# Nanobody mutations against a methylated-DNA-[protein]-cysteine S-methyltransferase DNA binding domain

The target is a methylated-DNA-[protein]-cysteine S-methyltransferase DNA binding domain-containing protein from Planctomycetota.

Target sequence: MASTRAAEVAEVLWELKRAGKVATYTAIARRAGFSAGANGRAMKACLKTIRRDWPHLQWWRAISDDKTVKAGGEQEGHLKEIGIEPSGDPQDGRASLIVEDEAVMNWEAAEETEAAELG

Starting nanobody, numbered sequentially along the chain: QVQLVESGGGSVQAGGSLRLSCAASGSVAYIKVVGWFRQAPGKEREGVAALITESGTTYYANSVKGRFTVSLDNAKNTVYLQMNSLKPEDTALYYCAARFLLRKGFLNPDRYMYWGQGTQVTVSA

Predicted structure:
């Protein structure tokens, strides 16, 4: 039986793309109904599956909880294109990200609007 | 990875009935919610009805309550929209849509990742 976890994360990534936002591993896992696990292990497994099986989705919108990325890597490049910059000095090959609140997904605000529309 | 195909559209006089079908294939086990939406020419797509596949819980837009019924046939992976007491204002292209997340926004088209091609319903006065 295929795990539904990766499919649920894939839909969360789709929501992030539509909103133009990013979210941490913990926030994405909570949205999808599971725990990201120690050091985001469960989420990393989902993202590996998504890169293989849903290559058209923007896996890179999922950001580790410490808000770092591999310096010079693919994810850093994608995040730069949408205005999320590294803070400069990589440490141990990872760059810290400057993530403004406006770049972070807020499902509660979106769901409040939807509740009014269901009215 | 999910394909949805609507059928059952057509032309009917006001007061008549139609039954739309939405056949799902592919990764159907992941589907948590199926929604029916409609779009009249020059208007935005709007939610009509939705069904939570596991519980059978249903939701309806106020404009269709009491006239439309959504149901599920798990054996056929098919969701139906029974439309009774049709009115000219029900004329629209009807879509089914599916999502993997069980979250609020059941009648919000922006929450649905997978869509069918649509089937036309035309109700004459």
């Amino acid at each position: 039986m295929a795990s539904t976890r990766a499919a649920e994360v894939a839909e969360v990534l789709w929501e992030l793309k539509r909103a133009g936002k990013v979210a941490t591993y913990t926030a994405i896992a909570r949205r999808a109904g599971f725990s990201a696990g120690a050091n985001g292990r469960a989420m990393k497994a989902c993202l590996k599956t998504i890169r293989r099986d849903w290559p058209h989705l923007q896996w890179w919108r999922a950001i580790s909880d410490d808000k770092t990325v591999k310096a010079g890597g693919e994810q850093e490049g994608h995040l730069k294109e949408i205005g999320i910059e590294p803070s400069g000095d990589p440490q141990d090959g990872r760059a810290s990200l400057i993530v403004e609140d406006e770049a972070v997904m807020n499902w509660e605000a979106a769901e409040e609007t939807e509740a009014a529309e269901l009215g | 990875q999910v394909q949805l195909v609507e059928s059952g559209g057509g032309s009917v006089q006001a007061g008549g009935s139609l039954r739309l079908s939405c056949a799902a294939s592919g990764s159907v086990a992941y589907i948590k919610v199926v929604g029916w939406f409609r779009q009249a020419p020059g208007k935005e797509r709007e939610g009509v009805a939705a069904l939570i596949t596991e519980s059978g819980t249903t939701y309806y837009a106020n404009s269709v309550k009491g006239r439309f019924t959504v149901s599920l046939d798990n054996a056929k992976n098919t969701v139906y929209l029974q439309m009774n007491s049709l009115k000219p204002e029900d004329t629209a292209l009807y879509y089914c849509a599916a999502r993997f997340l069980l979250r609020k926004g059941f009648l919000n088209p922006d929450r649905y990742m997978y869509w069918g091609q649509g089937t036309q319903v035309t109700v004459s006065a």

All structures and outcomes here are computer predictions, and none has been measured.

## Trial 1

How does Y30F/R111N/M113A compare with the starting design, the first template?

It is predicted to bind far worse. In the template, CDR1's Tyr30 lies against the target's Thr4 and Ala7. In CDR3, Arg111 forms a salt bridge with target Glu114, and Met113 rests on Glu11 and Trp14. The variant cannot be placed reliably, so no single mutation can be blamed.

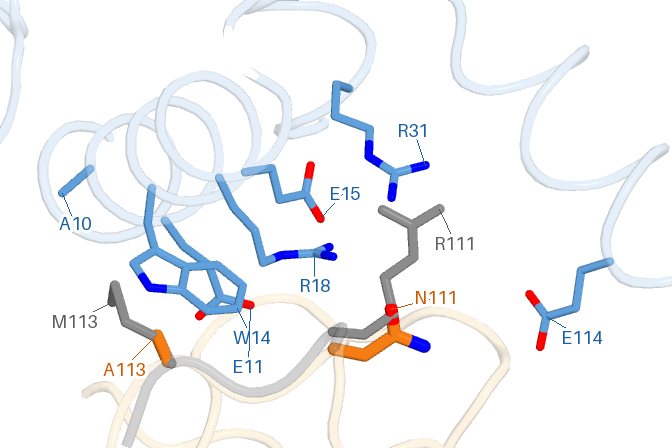
R111N and M113A near target Glu11, Trp14 and Glu114, with old side chains gray, new ones orange and target residues blue. Throughout, dashed lines are the polar contacts of just the one model drawn; only those that persist from model to model count as bonds in the text.

## Trial 2

What does L101F/N108G/D110E do in CDR3?

The calculation strongly disfavors it. The template's Leu101 nestles against target Glu8, Glu11 and Val12, Asn108 hydrogen-bonds to Glu114, and Asp110 pairs with Arg18. Phenylalanine might crowd the leucine's site, but no dependable pose emerges to check this.

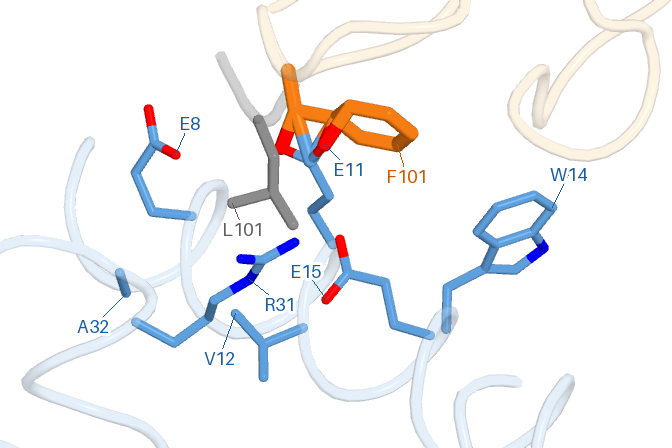
L101F beside target Glu8, Glu11 and Val12.

## Trial 3

How does F100L/L101N/D110Y fare?

The modelled interface deteriorates sharply. The binder gives up the Phe100 ring over target Ala7 and Glu11, the nonpolar Leu101, and the charge facing Arg18. Any of these could matter, and the variant's position is too uncertain to tell.

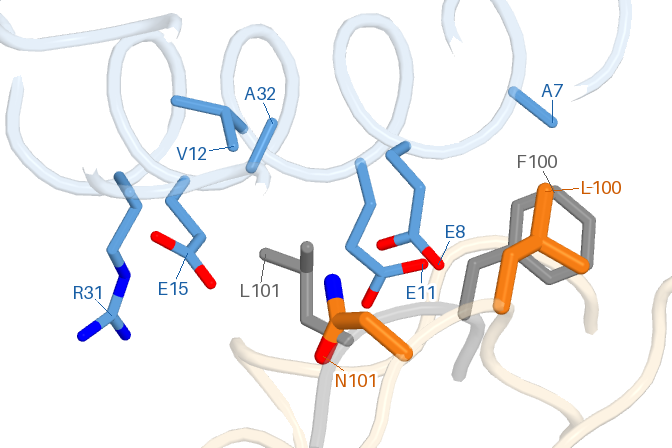
F100L and L101N near target Ala7, Glu8, Glu11 and Val12.

## Trial 4

What happens with Y30A alone?

It is predicted to bind better and becomes the template. The binder's Ala30 still touches target Thr4 but does not reach Ala7 as tyrosine did. Lost contact does not explain a gain; perhaps the bulky ring sits awkwardly against this helix.

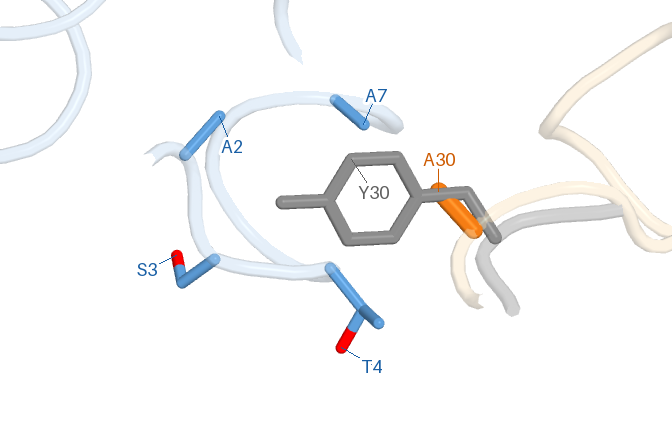
Y30A beside target Thr4 and Ala7.

## Trial 5

What follows from F100V/G105H/F106K?

Predicted binding is far worse. In the template's CDR3, Phe100 covers target Ala7 and Glu11, the Gly105 backbone hydrogen-bonds to Glu114, and Phe106 grazes Leu118. Valine offers less surface, and replacing glycine may strain the loop, but no convincing pose is found to test either idea.

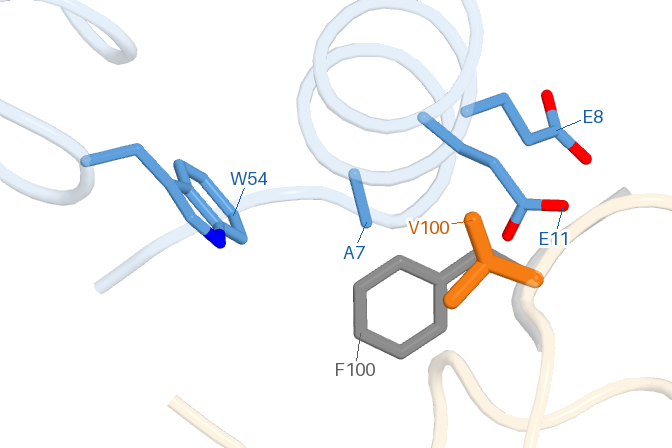
F100V, laid onto the template's pose, near target Ala7, Glu8 and Glu11.

## Trial 6

How does the calculation treat F100H/F106L/N108K?

It favors the variant, which becomes the template. The binder's His100 retains the contacts with target Ala7 and Glu11, including the backbone hydrogen bond, and adds Glu8. A polar ring plausibly suits these acidic neighbors. Lys108 lies against Leu118, whereas Asn108 only brushed Glu114, and Leu106 makes no lasting contact.

Elsewhere, binder Met113 gains target Ala10, Leu101 loses Val12, Gln1 loses its bond to the Asp53 backbone, and Arg99 is no longer near the like-charged Arg31. The credit belongs to the mutations as a group.

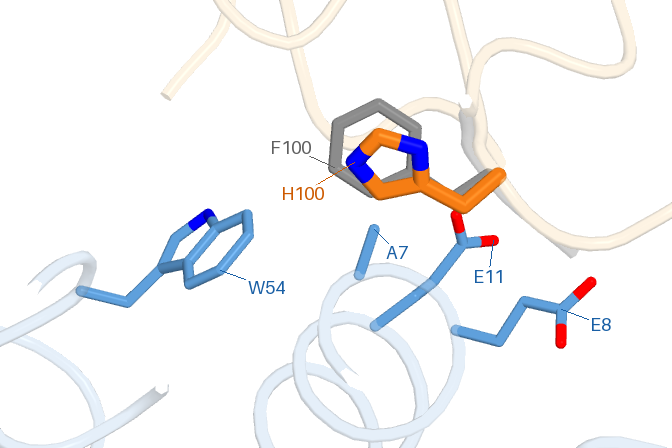
F100H beside target Ala7, Glu8 and Glu11.

## Trial 7

What is the effect of M113I?

The modelled interface deteriorates greatly. The binder's Met113 spans target Ala10, Glu11 and Trp14, while isoleucine misses Ala10. The salt bridge from binder Arg99 to Glu11 also disappears. A flexible, unbranched chain probably fits here better than a shorter, branched one.

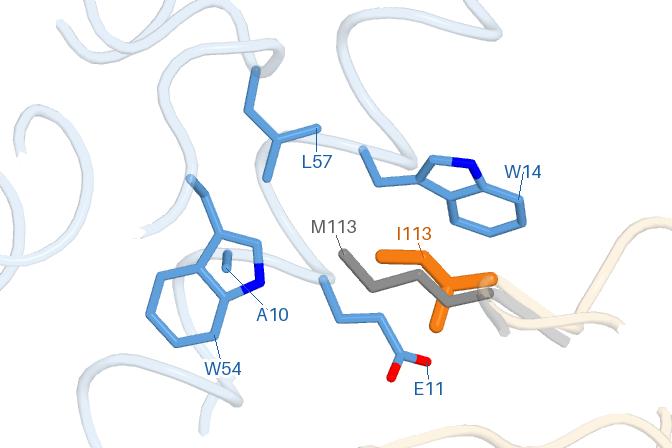
M113I near target Ala10, Glu11 and Trp14.

## Trial 8

Where does S27T leave the design?

Predicted binding is essentially unchanged, and the template stays. Serine and threonine at this CDR1 position both only skim the target's loop residue Trp54, so the extra methyl group appears to add little.

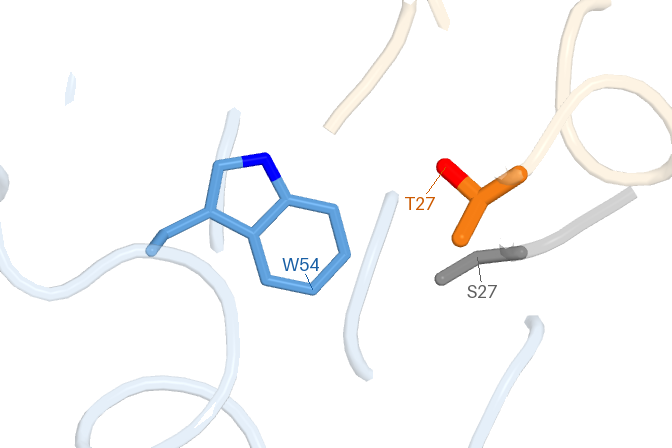
S27T beside target Trp54.

## Trial 9

What comes of H100R/R103Q/Y114K?

The variant is heavily disfavored by the calculation. It replaces the binder's His100 ring, the Arg103 that hydrogen-bonds to the backbone of target Arg31, and the Tyr114 that hydrogen-bonds to Trp54. With no trustworthy pose, these effects cannot be separated.

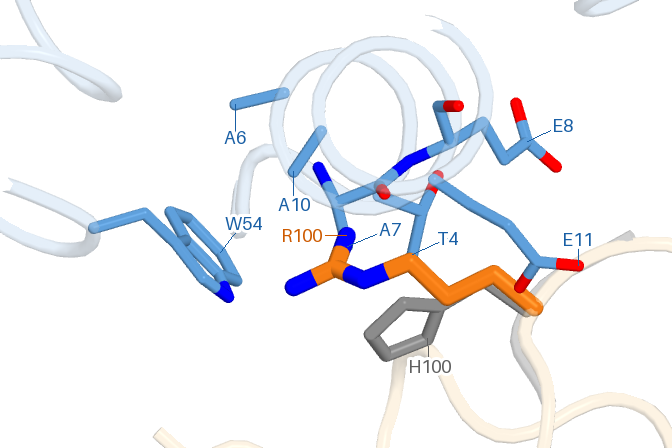
H100R, laid onto the template's pose, near target Ala7, Glu8 and Glu11.

## Trial 10

How does H100F/R111N/M113A compare with the template?

It is predicted to bind much worse. The binder's Phe100 misses target Glu8, Asn111 trades the Glu114 salt bridge for glancing contacts, and Ala113 touches only Trp14. Binder Gln1 and Leu101 regain the Asp53 backbone and Val12, respectively, without making up the difference. R111N and M113A also appear in trial 1, which casts suspicion on that pair without isolating either.

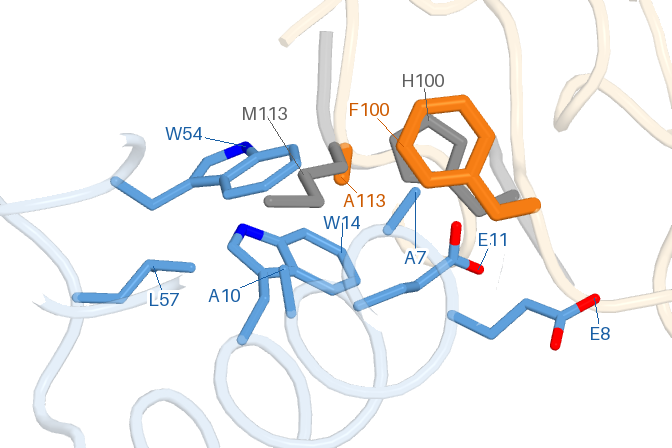
H100F and M113A near target Glu8, Ala10, Glu11 and Trp14.

## Trial 11

What does H100N do by itself?

The calculation disfavors it. The binder's Asn100 touches target Ala7, Glu8 and Glu11 as histidine does and keeps the backbone hydrogen bond, while Gln1 recovers its bond to Asp53. The contacts do not explain the decline, though a ring may fill the site more snugly than an amide.

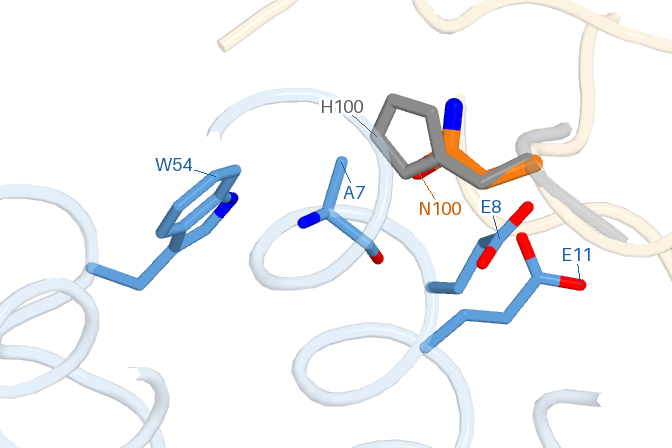
H100N beside target Ala7, Glu8 and Glu11.

## Trial 12

What results from S27H/D110R/R111K?

The modelled interface improves, making this the new template. The binder's His27 hydrogen-bonds to target Asp53 and rests against Asp53 and Trp54, a region serine hardly reached. Arg110 keeps the backbone hydrogen bond to Arg18 and adds contact with Leu118, while Lys111 preserves the Glu114 salt bridge.

The added contacts plausibly drive the gain, though no mutation is tested alone. Binder Arg99 loses its salt bridge to Glu11, suggesting that this loss is not the whole explanation for trial 7.

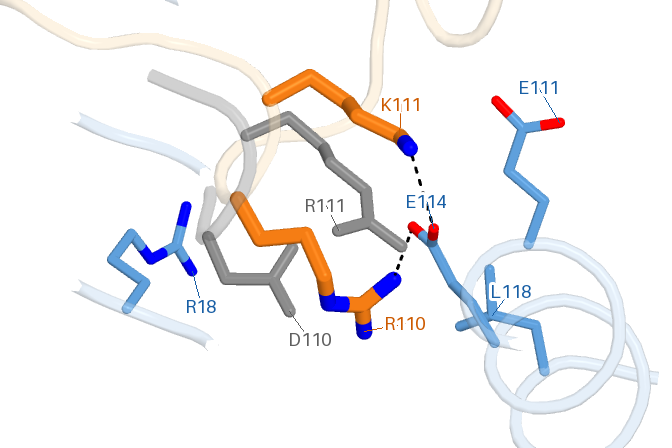
D110R and R111K near target Arg18, Glu114 and Leu118.

## Trial 13

How does L101A fare?

Predicted binding becomes far worse. The binder's Ala101 keeps the backbone hydrogen bond to target Glu11 but loses leucine's packing against Glu8 and Glu11. A new salt bridge from binder Arg103 to Glu15 does not compensate. Even among acidic residues, nonpolar bulk seems valuable, probably because it covers the glutamates' hydrocarbon stems.

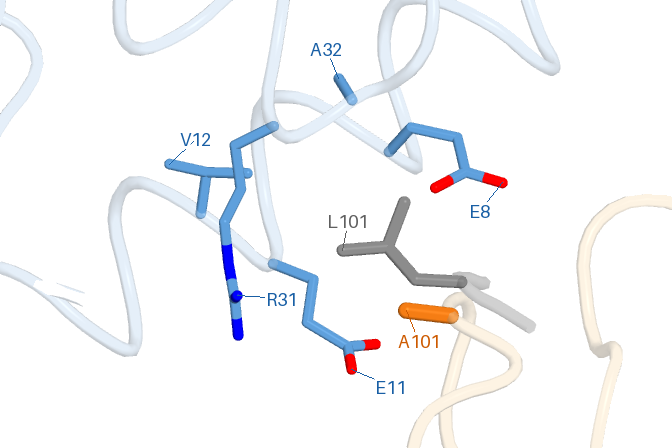
L101A near target Glu8, Glu11 and Val12.

## Trial 14

What happens with L101Q/K108R/Y114I?

The calculation disfavors it by a wide margin. The binder's Leu101 turns polar, Lys108 beside target Leu118 grows bulkier, and Tyr114 loses the ability to hydrogen-bond to Trp54. The result fits a preference for leucine at 101, but the model settles on no clear pose and the cause remains open.

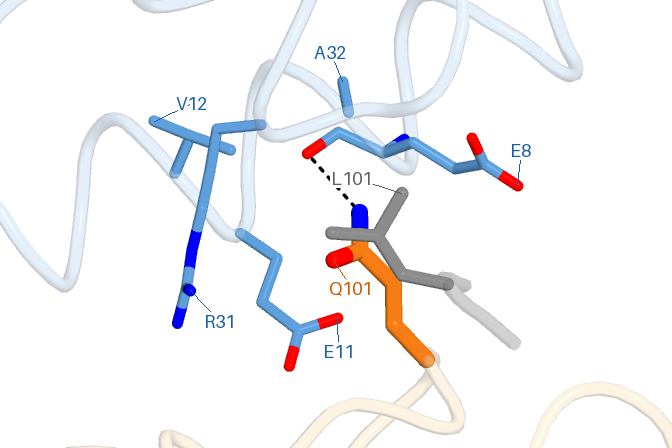
L101Q near target Glu8, Glu11 and Val12.

## Trial 15

What is the outcome of M113Y?

This variant is predicted to bind far worse and cannot be positioned with any certainty. A rigid ring may not fit where the binder's Met113 lies along target Ala10, Glu11 and Trp14. Taken with the isoleucine result, this suggests that shape matters here as well as hydrophobicity.

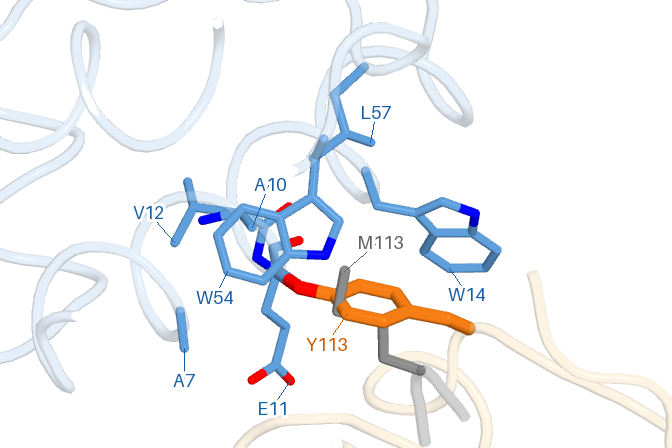
M113Y near target Ala10, Glu11 and Trp14.

## Trial 16

What does R103E do to the design?

The modelled interface deteriorates severely. The binder's Arg103 sits near the like-charged target Arg31 but also hydrogen-bonds to its backbone. Glutamate still touches Arg31, yet loses that bond and forms no salt bridge. The pose shifts, with binder His27 losing its bond to Asp53 and Met113 losing Ala10. Arginine's hydrogen bond apparently outweighs the repulsion.

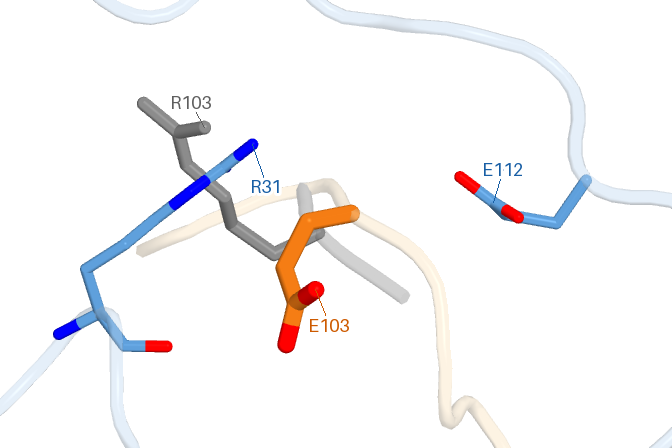
R103E near target Arg31 and Glu112, with the old binder laid onto the new pose.

## The resulting design

The best design is the template from trial 12, carrying S27H/Y30A/F100H/F106L/N108K/D110R/R111K. It is predicted to bind far better than the starting nanobody, with a confidently modelled interface.

Final sequence: QVQLVESGGGSVQAGGSLRLSCAASGHVAAIKVVGWFRQAPGKEREGVAALITESGTTYYANSVKGRFTVSLDNAKNTVYLQMNSLKPEDTALYYCAARHLLRKGLLKPRKYMYWGQGTQVTVSA

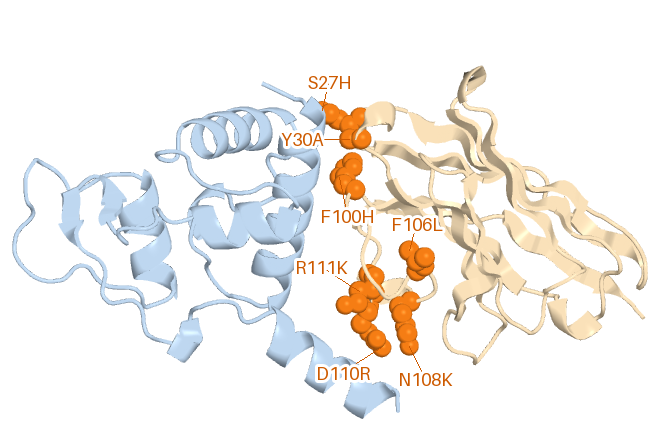
The final complex, with the target pale blue, the binder pale orange and side chains that differ from the start shown as orange spheres.

## What this target wants from a binder

The predictions favor a CDR3 fitted closely to the target helix running through Ala7, Glu8, Ala10, Glu11 and Trp14. Single mutations support histidine over asparagine at binder position 100, leucine over alanine at 101, and methionine over isoleucine or tyrosine at 113. Beside target Arg31, they support arginine over glutamate at 103. In CDR1, alanine is preferred to tyrosine at 30.

Other features have support only from grouped mutations or modelled contacts. Binder His27 and Tyr114 supply hydrogen bonds to target Asp53 and Trp54, respectively, and framework Gln1 meets Trp54 and His56. Positive side chains at binder 32 and 111 pair with target Glu8 and Glu114, while the long Lys108 and Arg110 reach Leu118.

The calculations argue against shrinking binder Leu101, putting a branched or aromatic side chain in place of Met113, or reversing the charge of Arg103 merely because its target neighbor is positive.